# Mutating a minibinder against a UPF0042 nucleotide-binding protein

The target is a UPF0042 nucleotide-binding protein from Pseudonocardiaceae.

Target sequence: MAYQPHFDKPPVVRIVSFGYLHSTPPAADLVVDVRQLLRDPARARDGGLLDLDGLNPLVRDAVMTTPGALHLADGVFTAAFHLHTLARKPVTVAFGCAGGRHRSVALAEHVAALLRTDPTSDTAIPVSVRHLHVHLPRVLDGDQR

Starting binder: MRIYINLVPDENAPDGTLILRFRHIAEGEPEDAPPLQEKLIRIPPAGDGYPEVAIALREKIEAFVEEVVREARR

Co-folded model of the target and the binder:
């Protein structure tokens, strides 16, 4: 039966990035640990990318051209879309890497873009992105409030 | 529901084999709790191993999530 989202609060896909060095995974339906799935391209360079975060196009390009990154993103995108459609309620996806600044941020942004531009009959899926640790260079022990 | 997706070294294979691990963890449990559902896929090493891992990642992620959703709806 057709559901009319404009009469009720529409379903939302929420995408969160985090760093395992800063926290345990946030509450989420899917938690994707990319610490060992993708190599950190900022670590492999001459250091020029280490001072940037995954919101910078150079870092995003470096992460997304890492072998496997696009296939991982496609899989998570498909899974998030299916969960949203089947569950008919908000779905949260969390990407985690070590520092929460490069790999997880870039993947989160890419998957959000895929969901926002999906040409299917429901291409206007409301998607939010939060990057919990993109601006935190290190963990502050016991300082979580 | 919580579904964890990890890629970890196979401790029993010194050749660099990886395990793609899917775990469905009950709500409210820590991430290291015994999973309600778990699937392990052995990914052997190759010179260009990432293309094979990437293909397995996409298809296996889709399949595992669909199975978790199907079981939850019974």
């Amino acid at each position: 039966m057709a559901y009319q989202p404009h009469f009720d609060k529409p379903p939302v896909v929420r995408i969160v990035s985090f760093g395992y060095l800063h926290s345990t995974p946030p509450a989420a339906d899917l938690v994707v640990d990319v610490r060992q799935l993708l190599r950190d391209p900022a670590r492999a360079r001459d250091g020029g990318l280490l001072d940037l975060d995954g919101l910078n196009p150079l870092v995003r390009d470096a992460v997304m051209t890492t072998p496997g990154a696009l296939h991982l993103a496609d899989g998570v995108f498909t899974a998030a879309f299916h969960l949203h459609t089947l569950a008919r309620k908000p779905v949260t996806v969390a990407f985690g890497c070590a520092g929460g600044r490069h790999r997880s941020v870039a993947l989160a942004e890419h998957v959000a873009a895929l969901l926002r531009t999906d040409p299917t009959s429901d291409t206007a899926i409301p998607v939010s992105v939060r990057h919990l640790h993109v601006h935190l260079p290190r963990v502050l022990d016991g300082d979580q409030r | 529901m919580r579904i964890y997706i990890n890629l970890v070294p196979d401790e029993n294979a010194p050749d660099g084999t990886l395990i793609l691990r899917f775990r469905h963890i009950a709500e409210g449990e820590p991430e290291d709790a015994p999973p309600l559902q778990e699937k392990l896929i052995r990914i052997p090493p190759a010179g260009d191993g990432y293309p094979e891992v990437a293909i397995a990642l996409r298809e296996k992620i889709e399949a595992f999530v669909e199975e978790v959703v199907r079981e939850a709806r019974r």

All structures and binding effects described here were predicted by computation, and none was measured.

## 1. Y4I

Y4I left the modelled interaction essentially unchanged. Tyr4, in the binder's first strand, rested against target Val31, and isoleucine did the same, suggesting that this contact needed no aromatic ring. The starting design remained the parent.

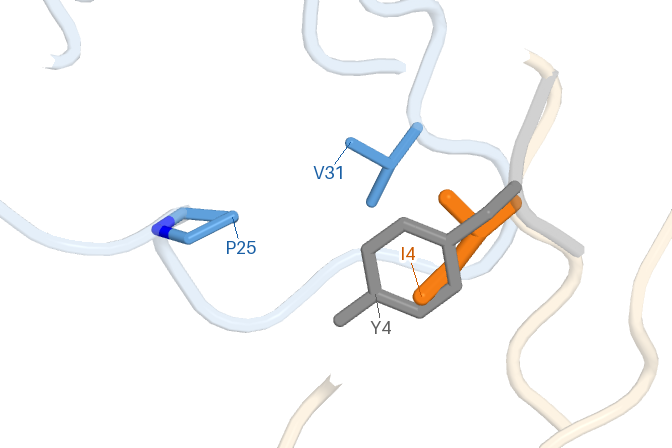
Y4I beside target Pro25 and Val31, with the old side chain gray, the new one orange and target residues blue. Here and below, any dashes link polar atoms that lie close in one sampled model; the discussion ignores those that don't recur across predictions.

## 2. L7T

The L7T variant scored level with the parent and was not kept. Further along the first strand, Leu7 had touched target Gln36 and Leu37. The smaller threonine reached only Leu37, so the Gln36 contact appeared dispensable.

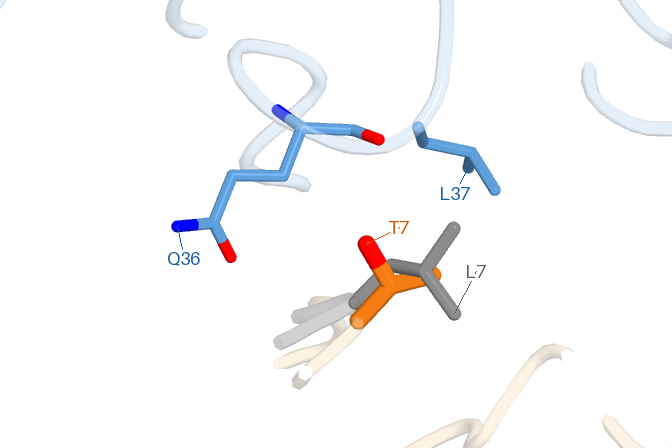
L7T with target Gln36 and Leu37.

## 3. I5R

With I5R, the modelled interface deteriorated sharply. The backbone of binder Ile5 had hydrogen-bonded to Val31 and Asp33 in a target strand, whereas the variant could not be placed reliably. Arginine can make the same backbone bonds, so the likely problem was its long, charged side chain in nonpolar surroundings.

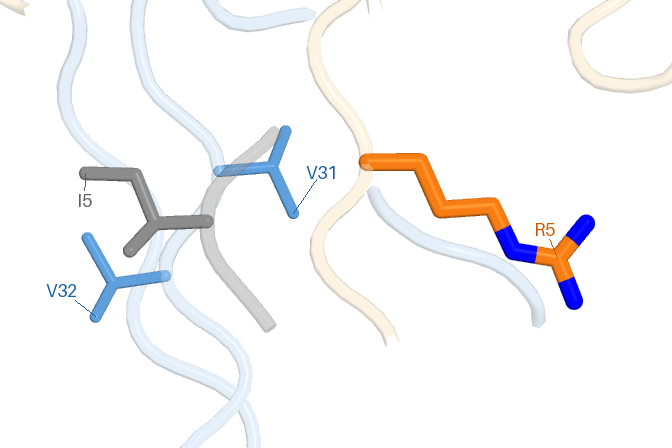
I5R laid onto the parent's pose, with target Val31 and Val32.

## 4. I5K

I5K made the binder far less likely to bind, by the model. Again, the strand pairing at Ile5 gave way to an uncertain placement. Lysine and arginine together suggested that this position could not accommodate a positive charge, which is costly to remove from water.

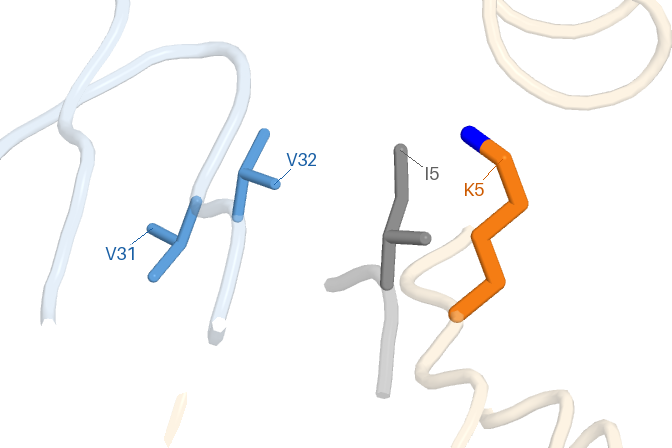
I5K laid onto the parent's pose, with target Val31 and Val32.

## 5. I3Y

The modelled interaction got weaker with I3Y. Ile3, in the first strand, had formed backbone hydrogen bonds with target Asp29 and Val31 while its side chain lay against Leu30. Tyrosine preserved the bonds but lost Leu30; the pose shifted, and binder Leu57 met target Gly75. The bulky ring probably fitted less well than compact isoleucine.

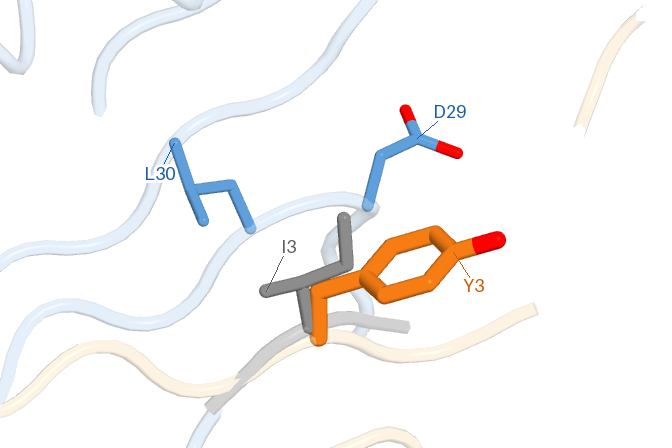
I3Y with target Asp29 and Leu30.

## 6. I3E

I3E scored far below the parent, and no dependable binding arrangement emerged. Glutamate would have put a negative charge where binder Ile3 met the hydrophobic target Leu30, and near the acidic Asp29. Either feature could have been unfavorable.

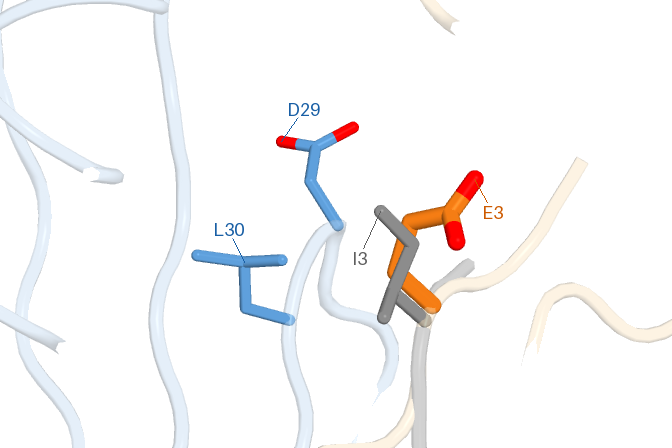
I3E with target Asp29 and Leu30.

## 7. E31W

E31W made no appreciable difference to the modelled interface. Glu31, in a binder loop, only grazed target Tyr20 and Pro25, while tryptophan settled against Thr24 and Pro25. The added contact brought no predicted benefit, and the parent stayed.

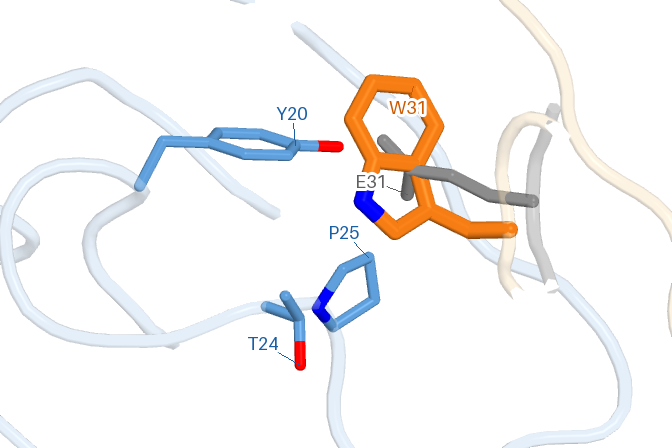
E31W with target Tyr20, Thr24 and Pro25.

## 8. I3K

After I3K, the modelled interaction was much weaker. As with glutamate, the model found no trustworthy pose to replace the one in which Ile3 met target Leu30. Since both charges fared badly, repulsion from target Asp29 could not be the whole explanation; the site more likely needed a well-fitting hydrophobic side chain.

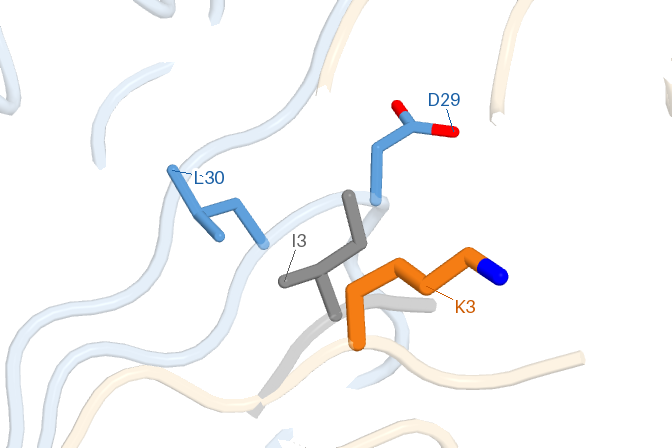
I3K with target Asp29 and Leu30.

## 9. V8F

By the model, V8F was about as likely to bind as the parent, and it was set aside. Val8, in the first strand, had no consistent target contact, and phenylalanine merely brushed Gln36 and Leu37. Binder Leu7 and Val53 gained contacts with target Leu72 and His71, respectively, but binder Glu31 approached the similarly charged target Asp33. These effects may have cancelled.

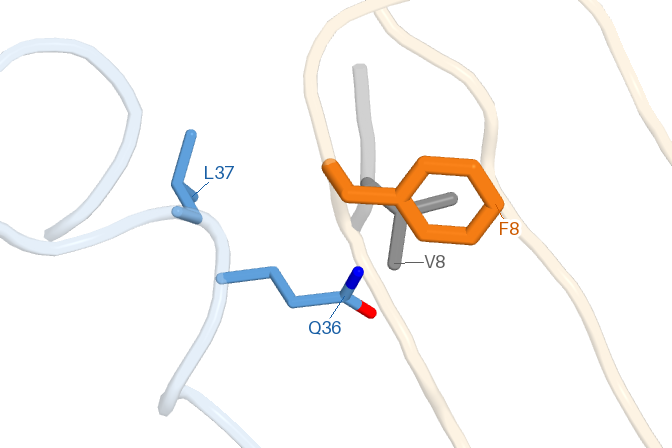
V8F with target Gln36 and Leu37, the old binder laid onto the new pose.

## 10. Y50I

The modelled interface held steady with Y50I. This binder loop position exchanged tyrosine's contact with target Pro67 for isoleucine's with His71, and binder Arg58 gained a hydrogen bond to target Thr78. The trade appeared even, and Tyr50 was retained.

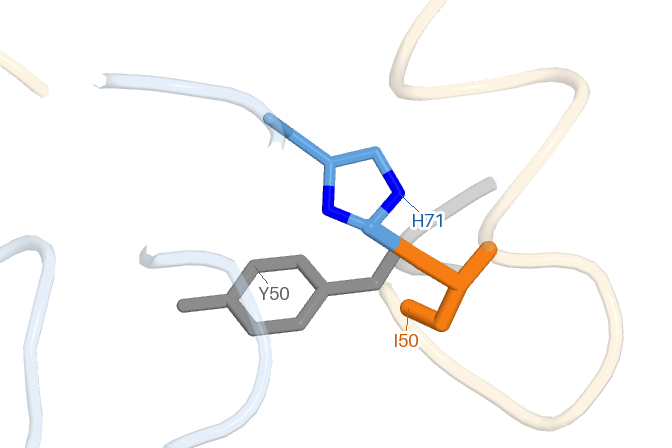
Y50I with target His71, the old binder laid onto the new pose.

## 11. L20K

L20K scored below the parent. Leu20, in the binder's second strand, had lightly touched target Leu37; lysine made no lasting contact, although binder Ile5 gained one with target Val32. So marginal a loss hardly explained the result, and the charge may instead have disturbed the binder's own packing.

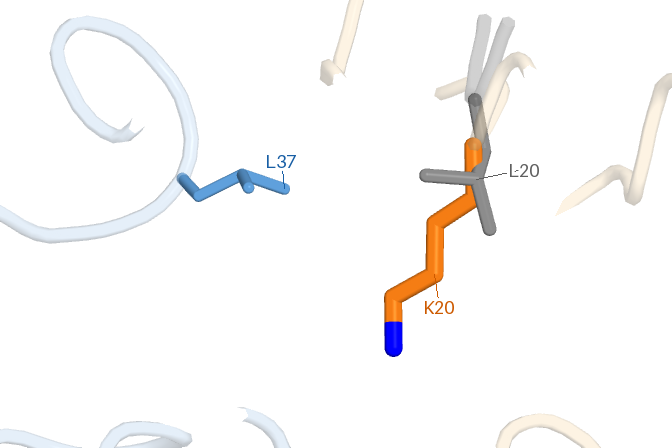
L20K with target Leu37.

## 12. V69A

V69A neither strengthened nor weakened the modelled interaction noticeably. Val69, late in the binder's helix, had leaned on target Leu86, which the shorter alanine no longer contacted. That contact apparently contributed little. The starting design was still the parent.

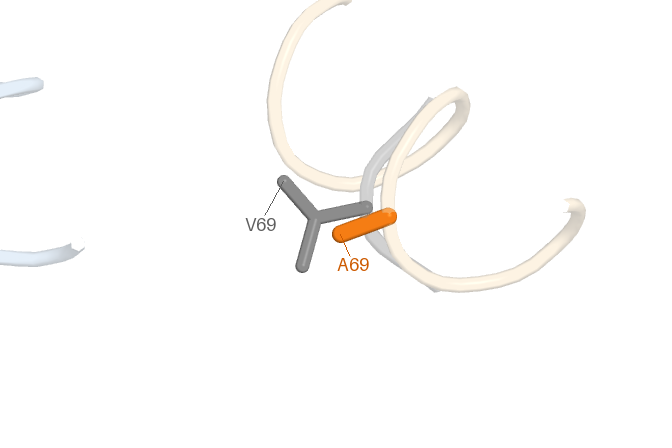
V69A, the old binder laid onto the new pose, with no target residue close enough to draw.

## 13. V65I

With V65I, the modelled interface improved. In the binder's helix, Val65 had contacted target Leu83, and isoleucine reached Ala79 as well. Its extra carbon plausibly filled space against this nonpolar face of the target helix. A salt bridge also appeared between binder Asp48 and target Arg39. This variant became the parent.

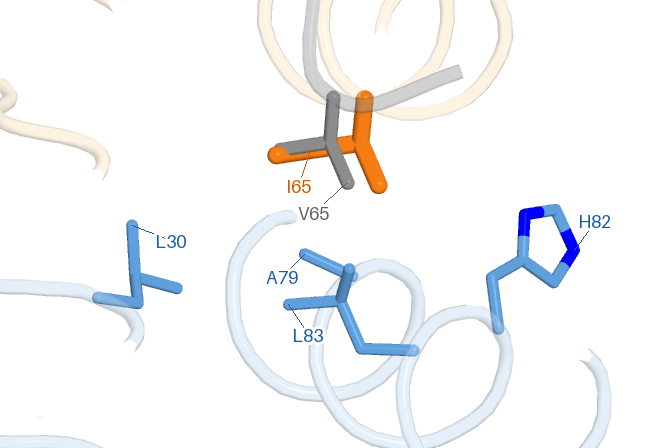
V65I with target Leu30, Ala79, His82 and Leu83.

## 14. N6F

N6F fell far below the new parent in predicted binding. Asn6, in the first strand, lay against target Asp33, to which it had hydrogen-bonded in the starting design. Phenylalanine contacted Val31 instead. The binder also lost the contacts of Asp48 and Tyr50 with target Arg39, and of Leu57 with target Leu72. A small polar residue may have suited this spot better than a large ring.

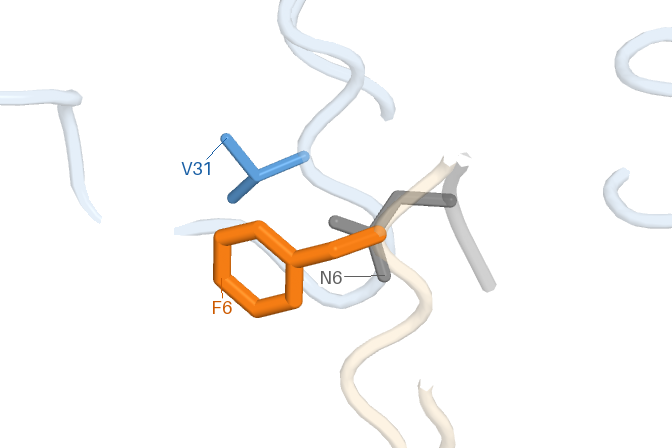
N6F with target Val31, the old binder laid onto the new pose.

## 15. E31L

The modelled interaction became much weaker with E31L. Leucine sat more firmly against target Pro25 than the loop's glutamate had. However, binder Glu27 came near the likewise negative target Asp29, and binder Asp48 and Tyr50 lost target Arg39. Tryptophan had been tolerated here in the earlier parent, so hydrophobicity alone was an unlikely cause, and the local contacts did not explain the drop.

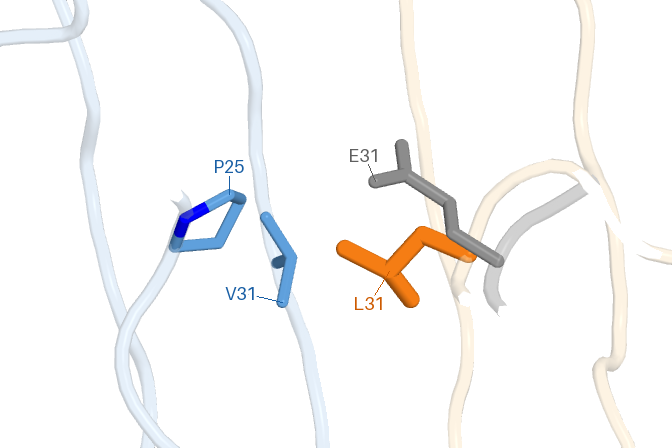
E31L with target Pro25 and Val31.

## 16. D48E

D48E scored far above the parent and was carried forward. Asp48, in a binder loop, had formed the salt bridge with target Arg39, yet the longer glutamate had no stable target contact. The pose shifted: binder Ile5 gained target Val76, Leu7 gained Gly68, and Ile43 gained His71. Meanwhile, binder Tyr50, Leu57 and Arg58 lost target Arg39, Leu72 and Asp74, respectively.

The benefit probably came from this reseating, although the contacts did not show why glutamate caused it. The salt bridge was evidently not essential, so its loss alone was unlikely to explain N6F or E31L.

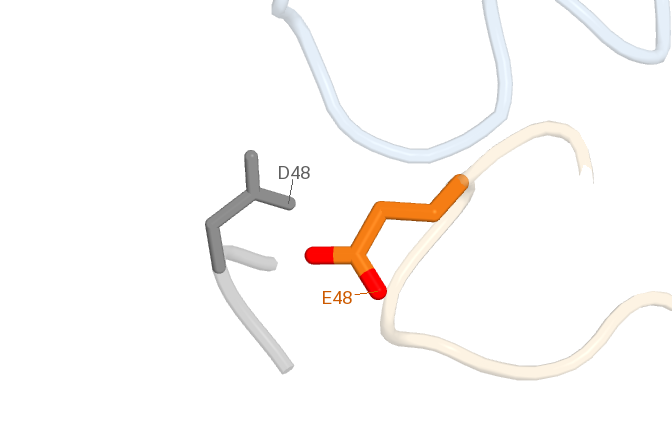
D48E, the old binder laid onto the new pose, with no target residue close enough to draw.

## The final design and what the target favors

The best design combined V65I and D48E. It scored far above the start in predicted binding, and its interface was modelled with confidence.

Final binder: MRIYINLVPDENAPDGTLILRFRHIAEGEPEDAPPLQEKLIRIPPAGEGYPEVAIALREKIEAFIEEVVREARR

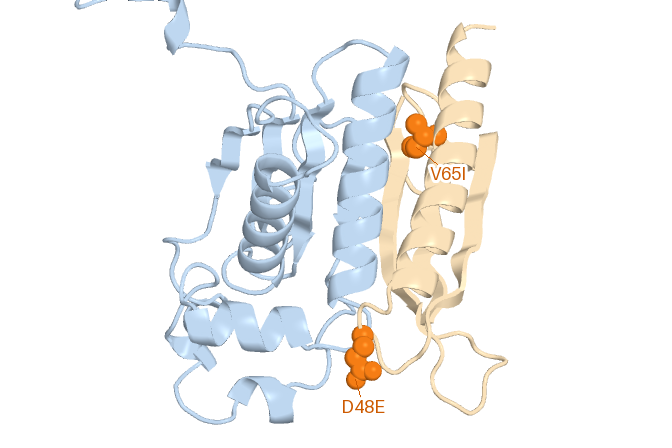
The final complex, with the target pale blue, the binder pale orange and the side chains that differ from the start as orange spheres.

The predictions favored a binder strand paired with the target's Asp29 to Asp33 segment. Binder Ile3 and Ile5 supplied backbone hydrogen bonds and compact hydrophobic side chains, Ile3 against target Leu30 and Ile5 against Leu30, Val32 and Val76. Position 6 did better with asparagine than with phenylalanine.

They also favored a binder helix lying along the target helix from His71 to Leu86. Isoleucine was preferred to valine at binder position 65, where it finally met target Ala79, His82 and Leu83. Binder Ile61 covered target Gly75, Thr78 and Ala79, and Glu66 hydrogen-bonded to His82, though neither position was varied. At loop position 48, glutamate was preferred, apparently for its effect on the pose.

Binder positions 4, 7, 8, 50 and 69 each tolerated the one substitution tried, without gain. The predictions argued against charge of either sign or tyrosine at position 3, positive charge at 5, phenylalanine at 6, lysine at 20 and leucine at 31.